# Fitting a nanobody to a DUF930 protein

A tryptophan sits on a strand of the DUF930 domain-containing protein from Paludibacterium paludis, sharing a patch of surface with a phenylalanine and several charged residues. That patch is our nanobody's target.

Target sequence: MQTVLWKSVMTTVLIGITALAHADEPVKLSEAQQKRVDAAIARLKSAEDRATASAWSTAKKAAEILCGPASLRAAKKQDPSVDKVFLGDNSTESLKLVSAGRLEGRGSMRTRKGWRDMTFVCTLNPMSGKTVRVAITPTR

Starting nanobody: QVQLVESGGGLVQVGGSLRLSCVVSGSIFSSSDIGWYRQAPGKRREMVADIYDDGRIDYAGSVKGRFTISRDNAKKTSYLQMNNVKPEDTGVYYCRLFGRGTYWGQGTQVTVSS

The predicted pose of the binder on its target:
Amino acid sequence: MQTVLWKSVMTTVLIGITALAHADEPVKLSEAQQKRVDAAIARLKSAEDRATASAWSTAKKAAEILCGPASLRAAKKQDPSVDKVFLGDNSTESLKLVSAGRLEGRGSMRTRKGWRDMTFVCTLNPMSGKTVRVAITPTR
Amino acid sequence: QVQLVESGGGLVQVGGSLRLSCVVSGSIFSSSDIGWYRQAPGKRREMVADIYDDGRIDYAGSVKGRFTISRDNAKKTSYLQMNNVKPEDTGVYYCRLFGRGTYWGQGTQVTVSS
């Protein structure tokens, strides 16, 4: 009787642990995406830059490496004067990797009139590792 | 890791002057833009001044002619000289770095008393 109850308790604990681990497990990039990220970090010229980028969260790596170029193109379509786009800030809530297919957050774009804050949605293709599109919404 | 530390805040009388400093670590300061922002109680954080890596400067209209932003790249430091301060200048002042992301300091309180 004790052995059966203990097995049932252990099964419940394992299910609970599995559910908690699954619910709390960080979103991962696909193999194709991770390969692009790793290659881009390896090509950074200085050891300090490589160490800094390697320590980024998964969301920050996706922002800088996967979403960045498409974000600049999207910003330029709205305002051709944009020459810089930066995604995220030092708040952990500034970037959210919702899935391997979607990164959301806030950022800033440099226009002729100065830095303008914005929110963005970056749509990714996990199979190819490419960015599909970036939607930018300027904030007031 | 990028860190920004503001200093020089405090109590200042109307019409007085105050100089804020922001020291940046863990970034290539000379290739980054720097801004000063402020937040009054119950209000949104607003831009005060930006200084760009090429030396171009922008001011909010409310501070133009009274505040001066500068940078010293060798010291990785930005300064905000606040002259002829007004009660409306009261708030928490933050420096902001624009370089591979945007980064905020912790802020320094400026209180303008009559």

Every structure, gain and loss described here is computed rather than measured. Numbering runs sequentially along each chain and follows no antibody scheme.

The tryptophan is the target's Trp115, and the phenylalanine is its Phe86. The nanobody meets the site mainly through its binding loops, CDR1, CDR2 and CDR3. Each variant mutates the incumbent, the best nanobody so far, and is compared with it.

## 1. D33E, D58E, G101L

Q: Asp33 in CDR1 forms a salt bridge with target Arg110, and both packs against and hydrogen-bonds to Trp115. Asp58 in CDR2 and Gly101 in CDR3 only graze the target. How do D33E, D58E and G101L change affinity?

A: They are predicted to lower it sharply. Glu33 adds a bridge to target Lys84, and Leu101 meets target Trp56 and Lys60, but the binder's Arg100 and Thr102 lose backbone hydrogen bonds. Leucine's bulk may displace these neighbours.

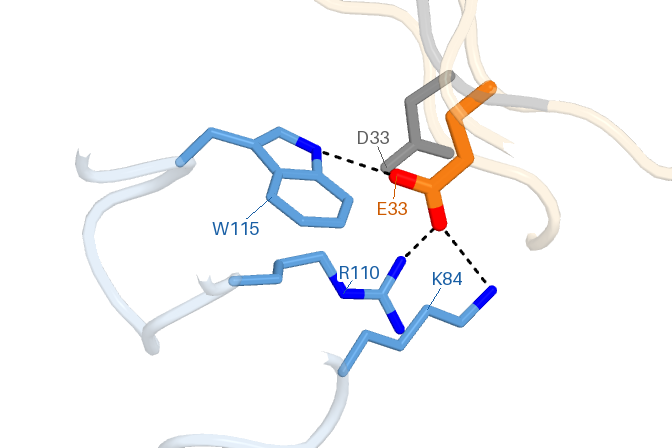
D33E, with the old side chain in gray, the new one in orange, and target Lys84, Arg110 and Trp115 in blue. In every panel, a dashed line is a polar contact in that particular model; the text goes by what most predictions agree on, which may be fewer bonds.

## 2. Y52V, R100E, Y103F

Q: Tyr52 in CDR2 brushes target Arg110. In CDR3, Arg100 makes a backbone hydrogen bond to target Lys60, and Tyr103 rests on target Asn90. Could you tell me whether Y52V, R100E and Y103F improve affinity?

A: No, predicted affinity drops steeply. No reliable pose emerges, so contacts cannot explain the loss.

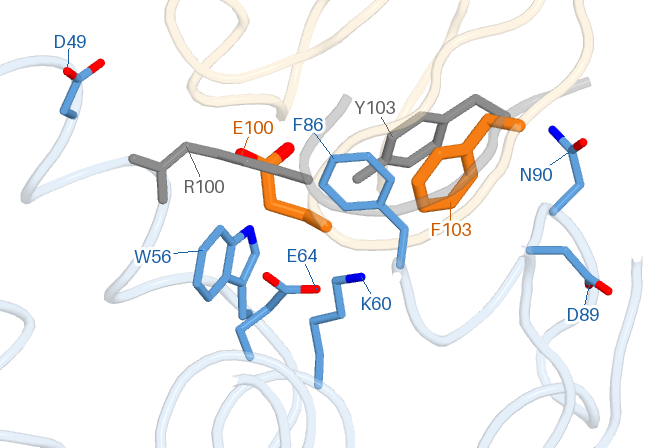
R100E and Y103F, with target residues including Asp49, Lys60, Glu64 and Asn90.

## 3. D33K, G99P, G101A

Q: Asp33 pairs with target Arg110, while CDR3's Gly99 and Gly101 skim target Phe86. Would dropping D33K, G99P and G101A mean missing a better binder?

A: No, modelled binding declines greatly, and the pose is uncertain. Lysine probably repels the arginine that aspartate attracts, and replacing both glycines may restrict the loop.

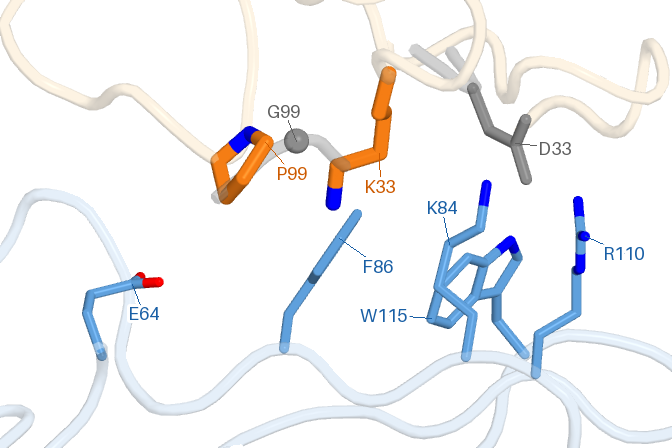
D33K and G99P, with target residues including Lys84, Phe86 and Arg110.

## 4. Y52F, R96E, F98I

Q: In CDR3, Arg96 bridges to target Asp117 and hydrogen-bonds to Ser108, and Phe98 lies against target Phe86 and Trp115. Tyr52 makes only glancing contact. Do Y52F, R96E and F98I undermine the incumbent?

A: Yes, severely, in the prediction. The pose shifts and Phe52 meets target Arg110, but Glu96 has no steady partner and Ile98 keeps only Trp115. Placing an acid opposite Asp117 is a likely cost, as is losing the ring at 98.

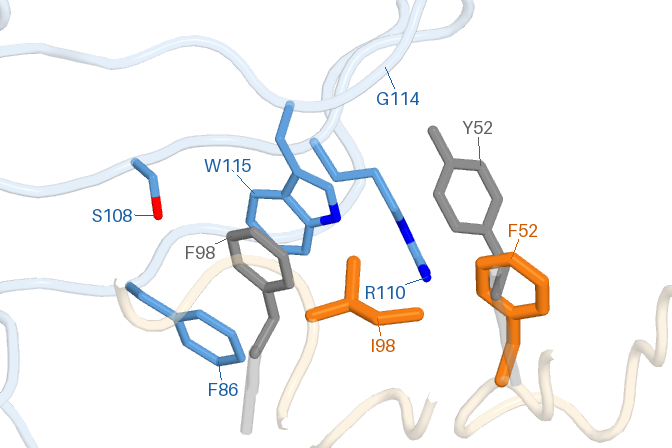
F98I and Y52F, with target residues including Phe86, Arg110 and Trp115.

## 5. S27Y, F98Y

Q: Ser27 in CDR1 has no lasting contact, while Phe98 touches target Phe86 and Trp115. How do S27Y and F98Y change affinity?

A: They are expected to lower it. Tyr98 keeps both partners and Tyr27 gains a backbone hydrogen bond to target Glu48, but the binder's Asp53 loses its bridge to target Arg110. The added hydroxyl at 98 may suit this nonpolar patch poorly.

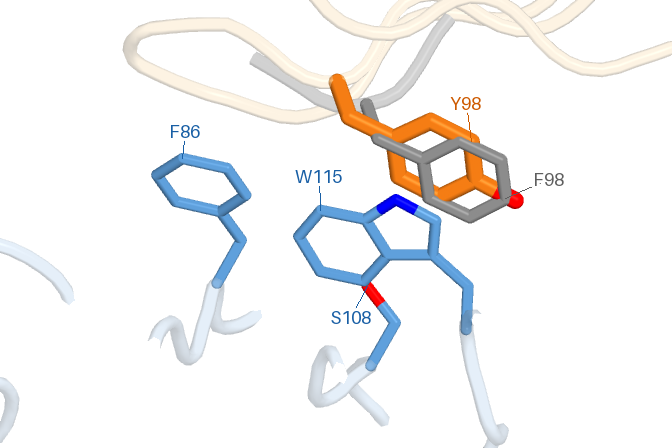
F98Y, with target Phe86, Ser108 and Trp115.

## 6. F98L, G99L

Q: Phe98 covers the target's aromatic pair, and Gly99 hardly reaches Phe86. Do F98L and G99L improve affinity?

A: No, computed affinity drops. Leu99 takes over the aromatic pair while Leu98 only grazes Trp115. The binder moves, and its Arg96 loses target Asp117, suggesting that covering this patch from the next position pulls other contacts out of line.

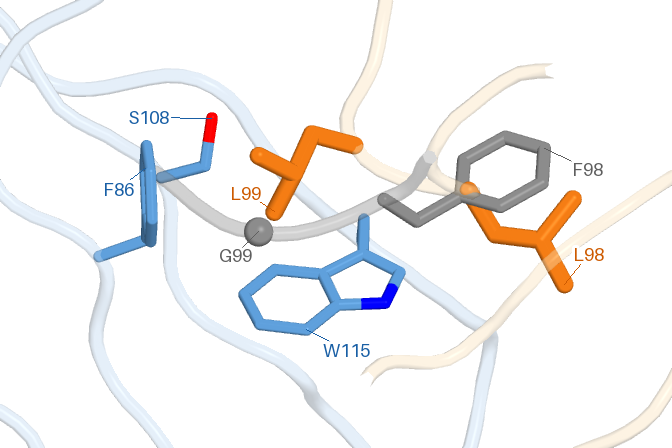
F98L and G99L, with target Phe86, Ser108 and Trp115 and the old binder laid onto the new pose.

## 7. G99K, G101L, T102N

Q: Gly99 and Gly101 touch the target lightly, and Thr102 bonds backbone to backbone with target Gly88. Would skipping G99K, G101L and T102N mean missing a better binder?

A: No, predicted binding declines. Leu101 packs along the target's Gly88 loop, and Asn102 adds hydrogen bonds to target Asn90 and Ser108. The binder's Asp53 again loses target Arg110, but the contacts otherwise explain little.

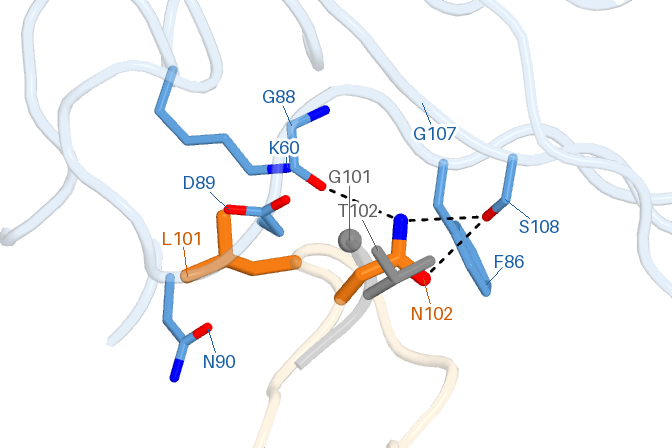
T102N and G101L, with target residues including Gly88, Asp89, Asn90 and Ser108.

## 8. R96K, R100M, Y103S

Q: Arg96 holds target Asp117, Arg100 bonds to target Lys60, and Tyr103 leans on target Asn90. Do R96K, R100M and Y103S undermine what the incumbent does well?

A: Yes, modelled binding is far weaker. In a shifted pose, Met100 lands on target Asp89 and Asn90, Lys96 finds no stable contact, and the binder's Thr102 and Trp104 lose backbone bonds. Positive charge alone may not replace arginine's branched hydrogen-bonding tip at 96.

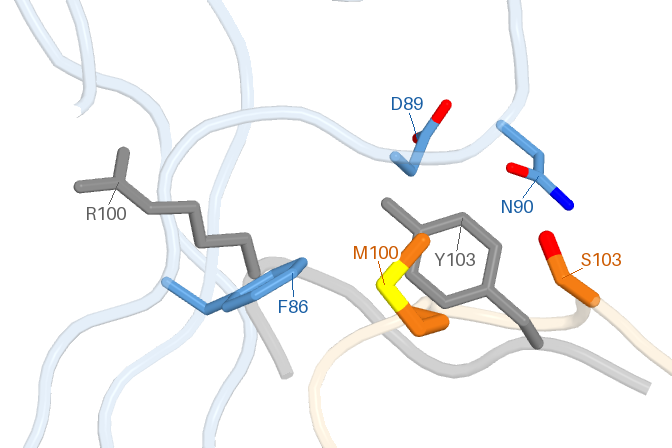
R100M and Y103S, with target Phe86, Asp89 and Asn90 and the old binder laid onto the new pose.

## 9. D50L, Y52S, Y103W

Q: Asp50 and Tyr52 in CDR2 just reach target Trp115, and Tyr103 rests on target Asn90. How do D50L, Y52S and Y103W change affinity?

A: They are predicted to raise it, and this variant becomes the incumbent. Leu50 packs against Trp115, Trp103 spans target Asp89 and Asn90, and Ser52 makes little contact. A hydrophobic neighbour plausibly suits Trp115 better than an acid does. Together with the broader ring at 103, that may outweigh the lost bridge from binder Asp53 to target Arg110.

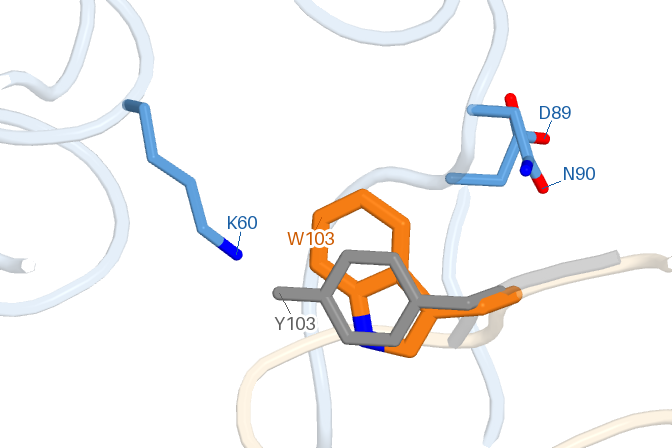
Y103W, with target Lys60, Asp89 and Asn90.

## 10. F98S, G99R, G101S

Q: Phe98 now contacts target Phe86, Ser108 and Trp115, with Gly99 and Gly101 brushing Phe86. Could you tell me whether F98S, G99R and G101S improve affinity?

A: No, computed affinity falls a long way, with no dependable pose. Serine is probably too small and polar to stand in for the ring, though the glycine mutations may contribute.

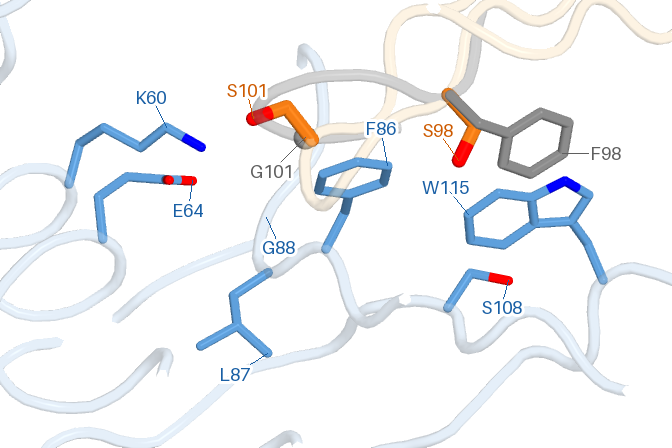
G101S and F98S laid onto the earlier design's pose, with target residues including Lys60, Phe86 and Trp115.

## 11. R56E, F98S

Q: Arg56 in CDR2 sits near the like-charged target Arg110, and Phe98 covers the aromatic pair. Would leaving out R56E and F98S cost us a better binder?

A: No, expected binding is much worse, and the binder cannot be placed with confidence. Any relief of repulsion at 56 seems insufficient. F98S, shared with the previous variant, is the natural suspect but is not isolated.

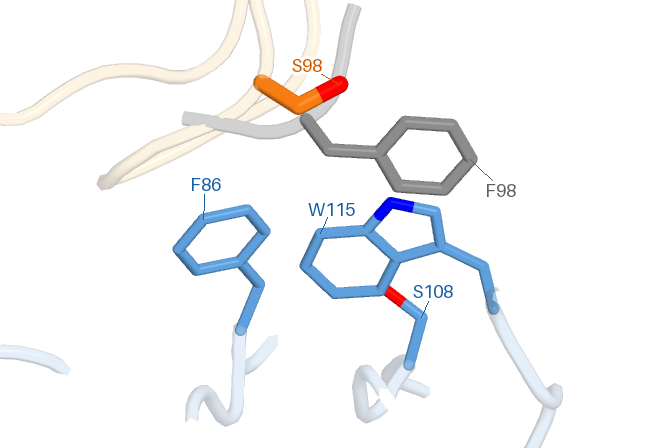
F98S, with target Phe86, Ser108 and Trp115.

## 12. R56Q, F98W, R100M

Q: Arg56 lies near target Arg110, Phe98 rests on the aromatic pair, and Arg100 bonds to target Lys60. Do R56Q, F98W and R100M undermine the incumbent?

A: Yes, predicted binding weakens. Gln56 has no steady partner, yet Trp98 keeps both aromatics and hydrogen-bonds to target Ser108, and Met100 adds packing against target Asp49 and Trp56. These contacts leave the decline unexplained.

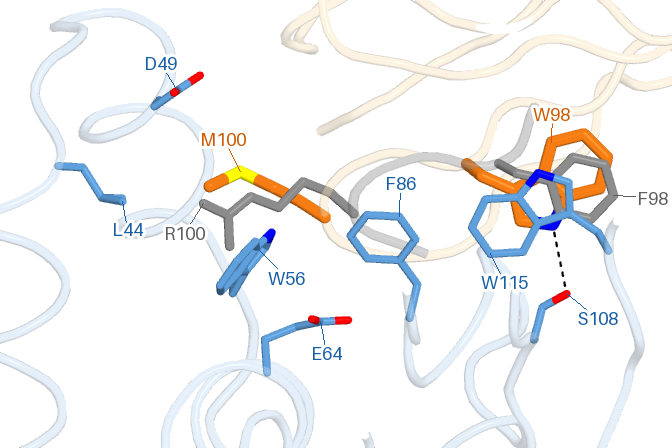
R100M and F98W, with target residues including Asp49, Trp56, Phe86 and Trp115.

## 13. L50F, R100F, T102G

Q: Leu50 touches target Trp115, Arg100 bonds to target Lys60, and Thr102 engages target Gly88 and Ser108. How do L50F, R100F and T102G change affinity?

A: They lower it greatly in the prediction, leaving the pose unresolved. Glycine may loosen the backbone that pairs with Gly88, or the ring at 50 may crowd Trp115.

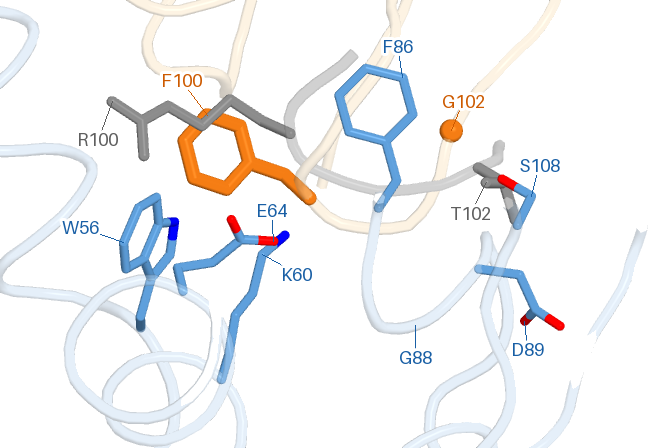
R100F and T102G, with target residues including Trp56, Lys60, Gly88 and Ser108.

## 14. R96L, G101A, T102R

Q: Arg96 bridges to target Asp117, Gly101 skims the surface, and Thr102 pairs with target Gly88. Do R96L, G101A and T102R improve affinity?

A: No, modelled affinity plunges, and no convincing pose appears. Leucine cannot form the salt bridge, which is one likely cause.

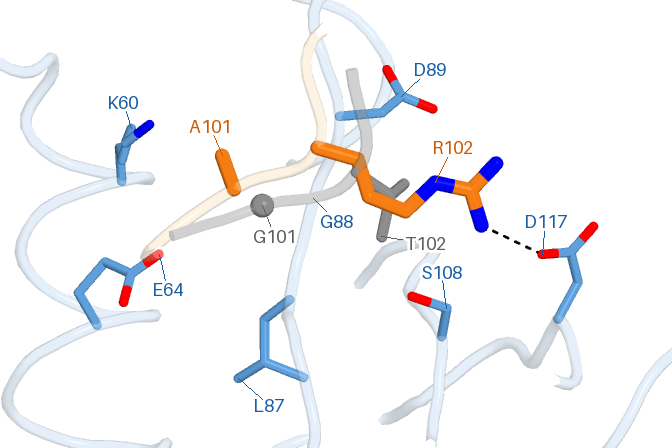
T102R and G101A, with target residues including Gly88, Ser108 and Asp117.

## 15. S52E, G101V, T102N

Q: Ser52 grazes target Arg110, Gly101 lies by target Lys60 and Glu64, and Thr102 bonds to target Gly88. Would dropping S52E, G101V and T102N mean missing a better binder?

A: No, computed binding declines sharply, without a trustworthy pose. Asn102 is compatible with a pose in variant 7, so suspicion leans toward Glu52 or the branched Val101.

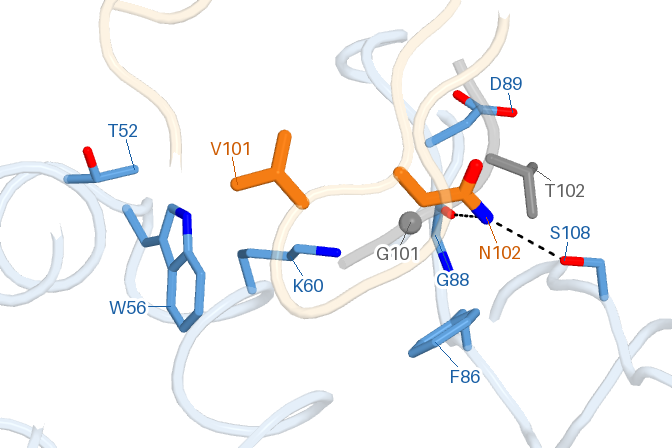
T102N and G101V, with target residues including Lys60, Phe86 and Gly88.

## 16. I28V, G99F

Q: Ile28 in CDR1 has no consistent contact, and Gly99 only brushes target Phe86. Do I28V and G99F undermine what the incumbent does well?

A: No, they build on it: predicted binding improves, making this the new incumbent. Neither new side chain gains a contact, but binder Asp53 regains target Arg110 and binder Trp103 reaches target Lys60. The benefit may be indirect, perhaps through loop shape.

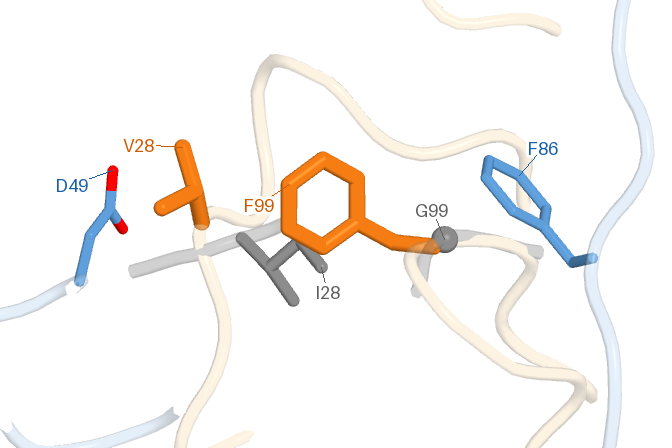
G99F and I28V, with target Asp49 and Phe86.

## 17. D53A, R96K, F99L

Q: Asp53 in CDR2 bridges to target Lys84 and Arg110, Arg96 bridges to target Asp117, and Phe99 grazes target Phe86. How do D53A, R96K and F99L change affinity?

A: They are expected to lower it steeply, and the pose is left in doubt. Alanine cannot form salt bridges, and Lys96 finds no partner in variant 8, so both charged anchors are probably lost.

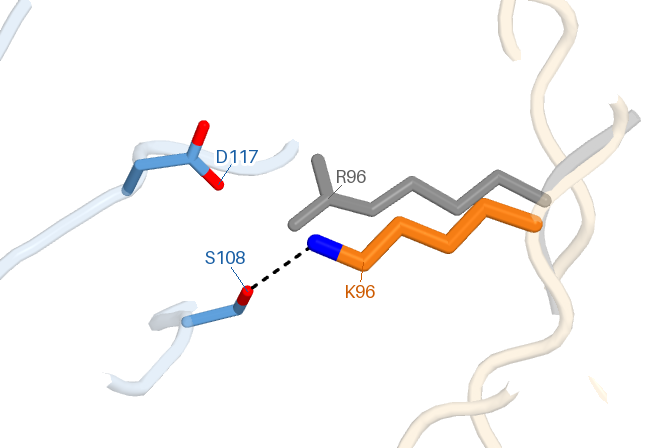
R96K, with target Ser108 and Asp117.

## 18. S52Y, F99Y, R100Y

Q: Ser52 and Phe99 make only faint contact, while Arg100 now bridges to target Asp49 besides bonding to Lys60. Could you tell me whether S52Y, F99Y and R100Y improve affinity?

A: Yes, predicted affinity improves, and all three are kept. The restored Tyr52 lies against target Arg110, and Tyr99 packs against and hydrogen-bonds to Asp49. Tyr100 keeps the Lys60 bond and covers target Trp56 and Glu64. The binder's Val28 and Lys76 also reach target Glu48, and its Gly101 backbone bonds to Glu64. Tyrosine, with a ring and a hydroxyl, plausibly suits this mixed aromatic and acidic surface, though no single mutation can take the credit.

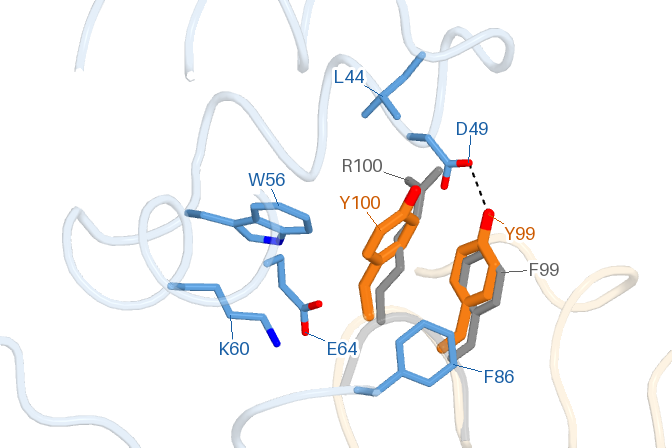
R100Y and F99Y, with target residues including Asp49, Trp56, Lys60 and Glu64.

## What this target wants

Variant 18 is the best overall, predicted to bind far better than the start. It carries I28V, D50L, G99Y, R100Y and Y103W.

Final nanobody: QVQLVESGGGLVQVGGSLRLSCVVSGSVFSSSDIGWYRQAPGKRREMVALIYDDGRIDYAGSVKGRFTISRDNAKKTSYLQMNNVKPEDTGVYYCRLFYYGTWWGQGTQVTVSS

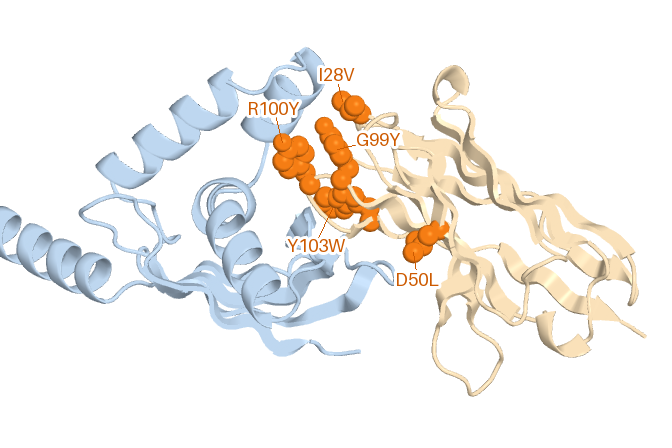
The final complex, with the target in pale blue, the binder in pale orange, and side chains that differ from the start as orange spheres.

The predictions favor a hydrophobic centre flanked by matched charges. The binder's Phe98 covers target Phe86 and Trp115, with Leu50 alongside. Its Asp33 and Asp53 face the basic patch of target Lys84 and Arg110, and its Arg96 pairs with target Asp117.

Further along CDR3, they favor keeping Gly101 and Thr102, whose backbones bond to target Glu64 and Gly88. Aromatics fit on either side: tyrosines at 99 and 100 toward target Asp49 and Trp56, and tryptophan at 103 against target Lys60, Asp89 and Asn90.

They argue against reversing the charge at 33 or 96, altering the ring at 98, or replacing Gly101 or Thr102. Every variant touching those positions fares worse, even with conservative swaps, although each also carries other mutations. Extra contacts elsewhere do not rescue any of them, so the predictions favor preserving this core and adding packing around it.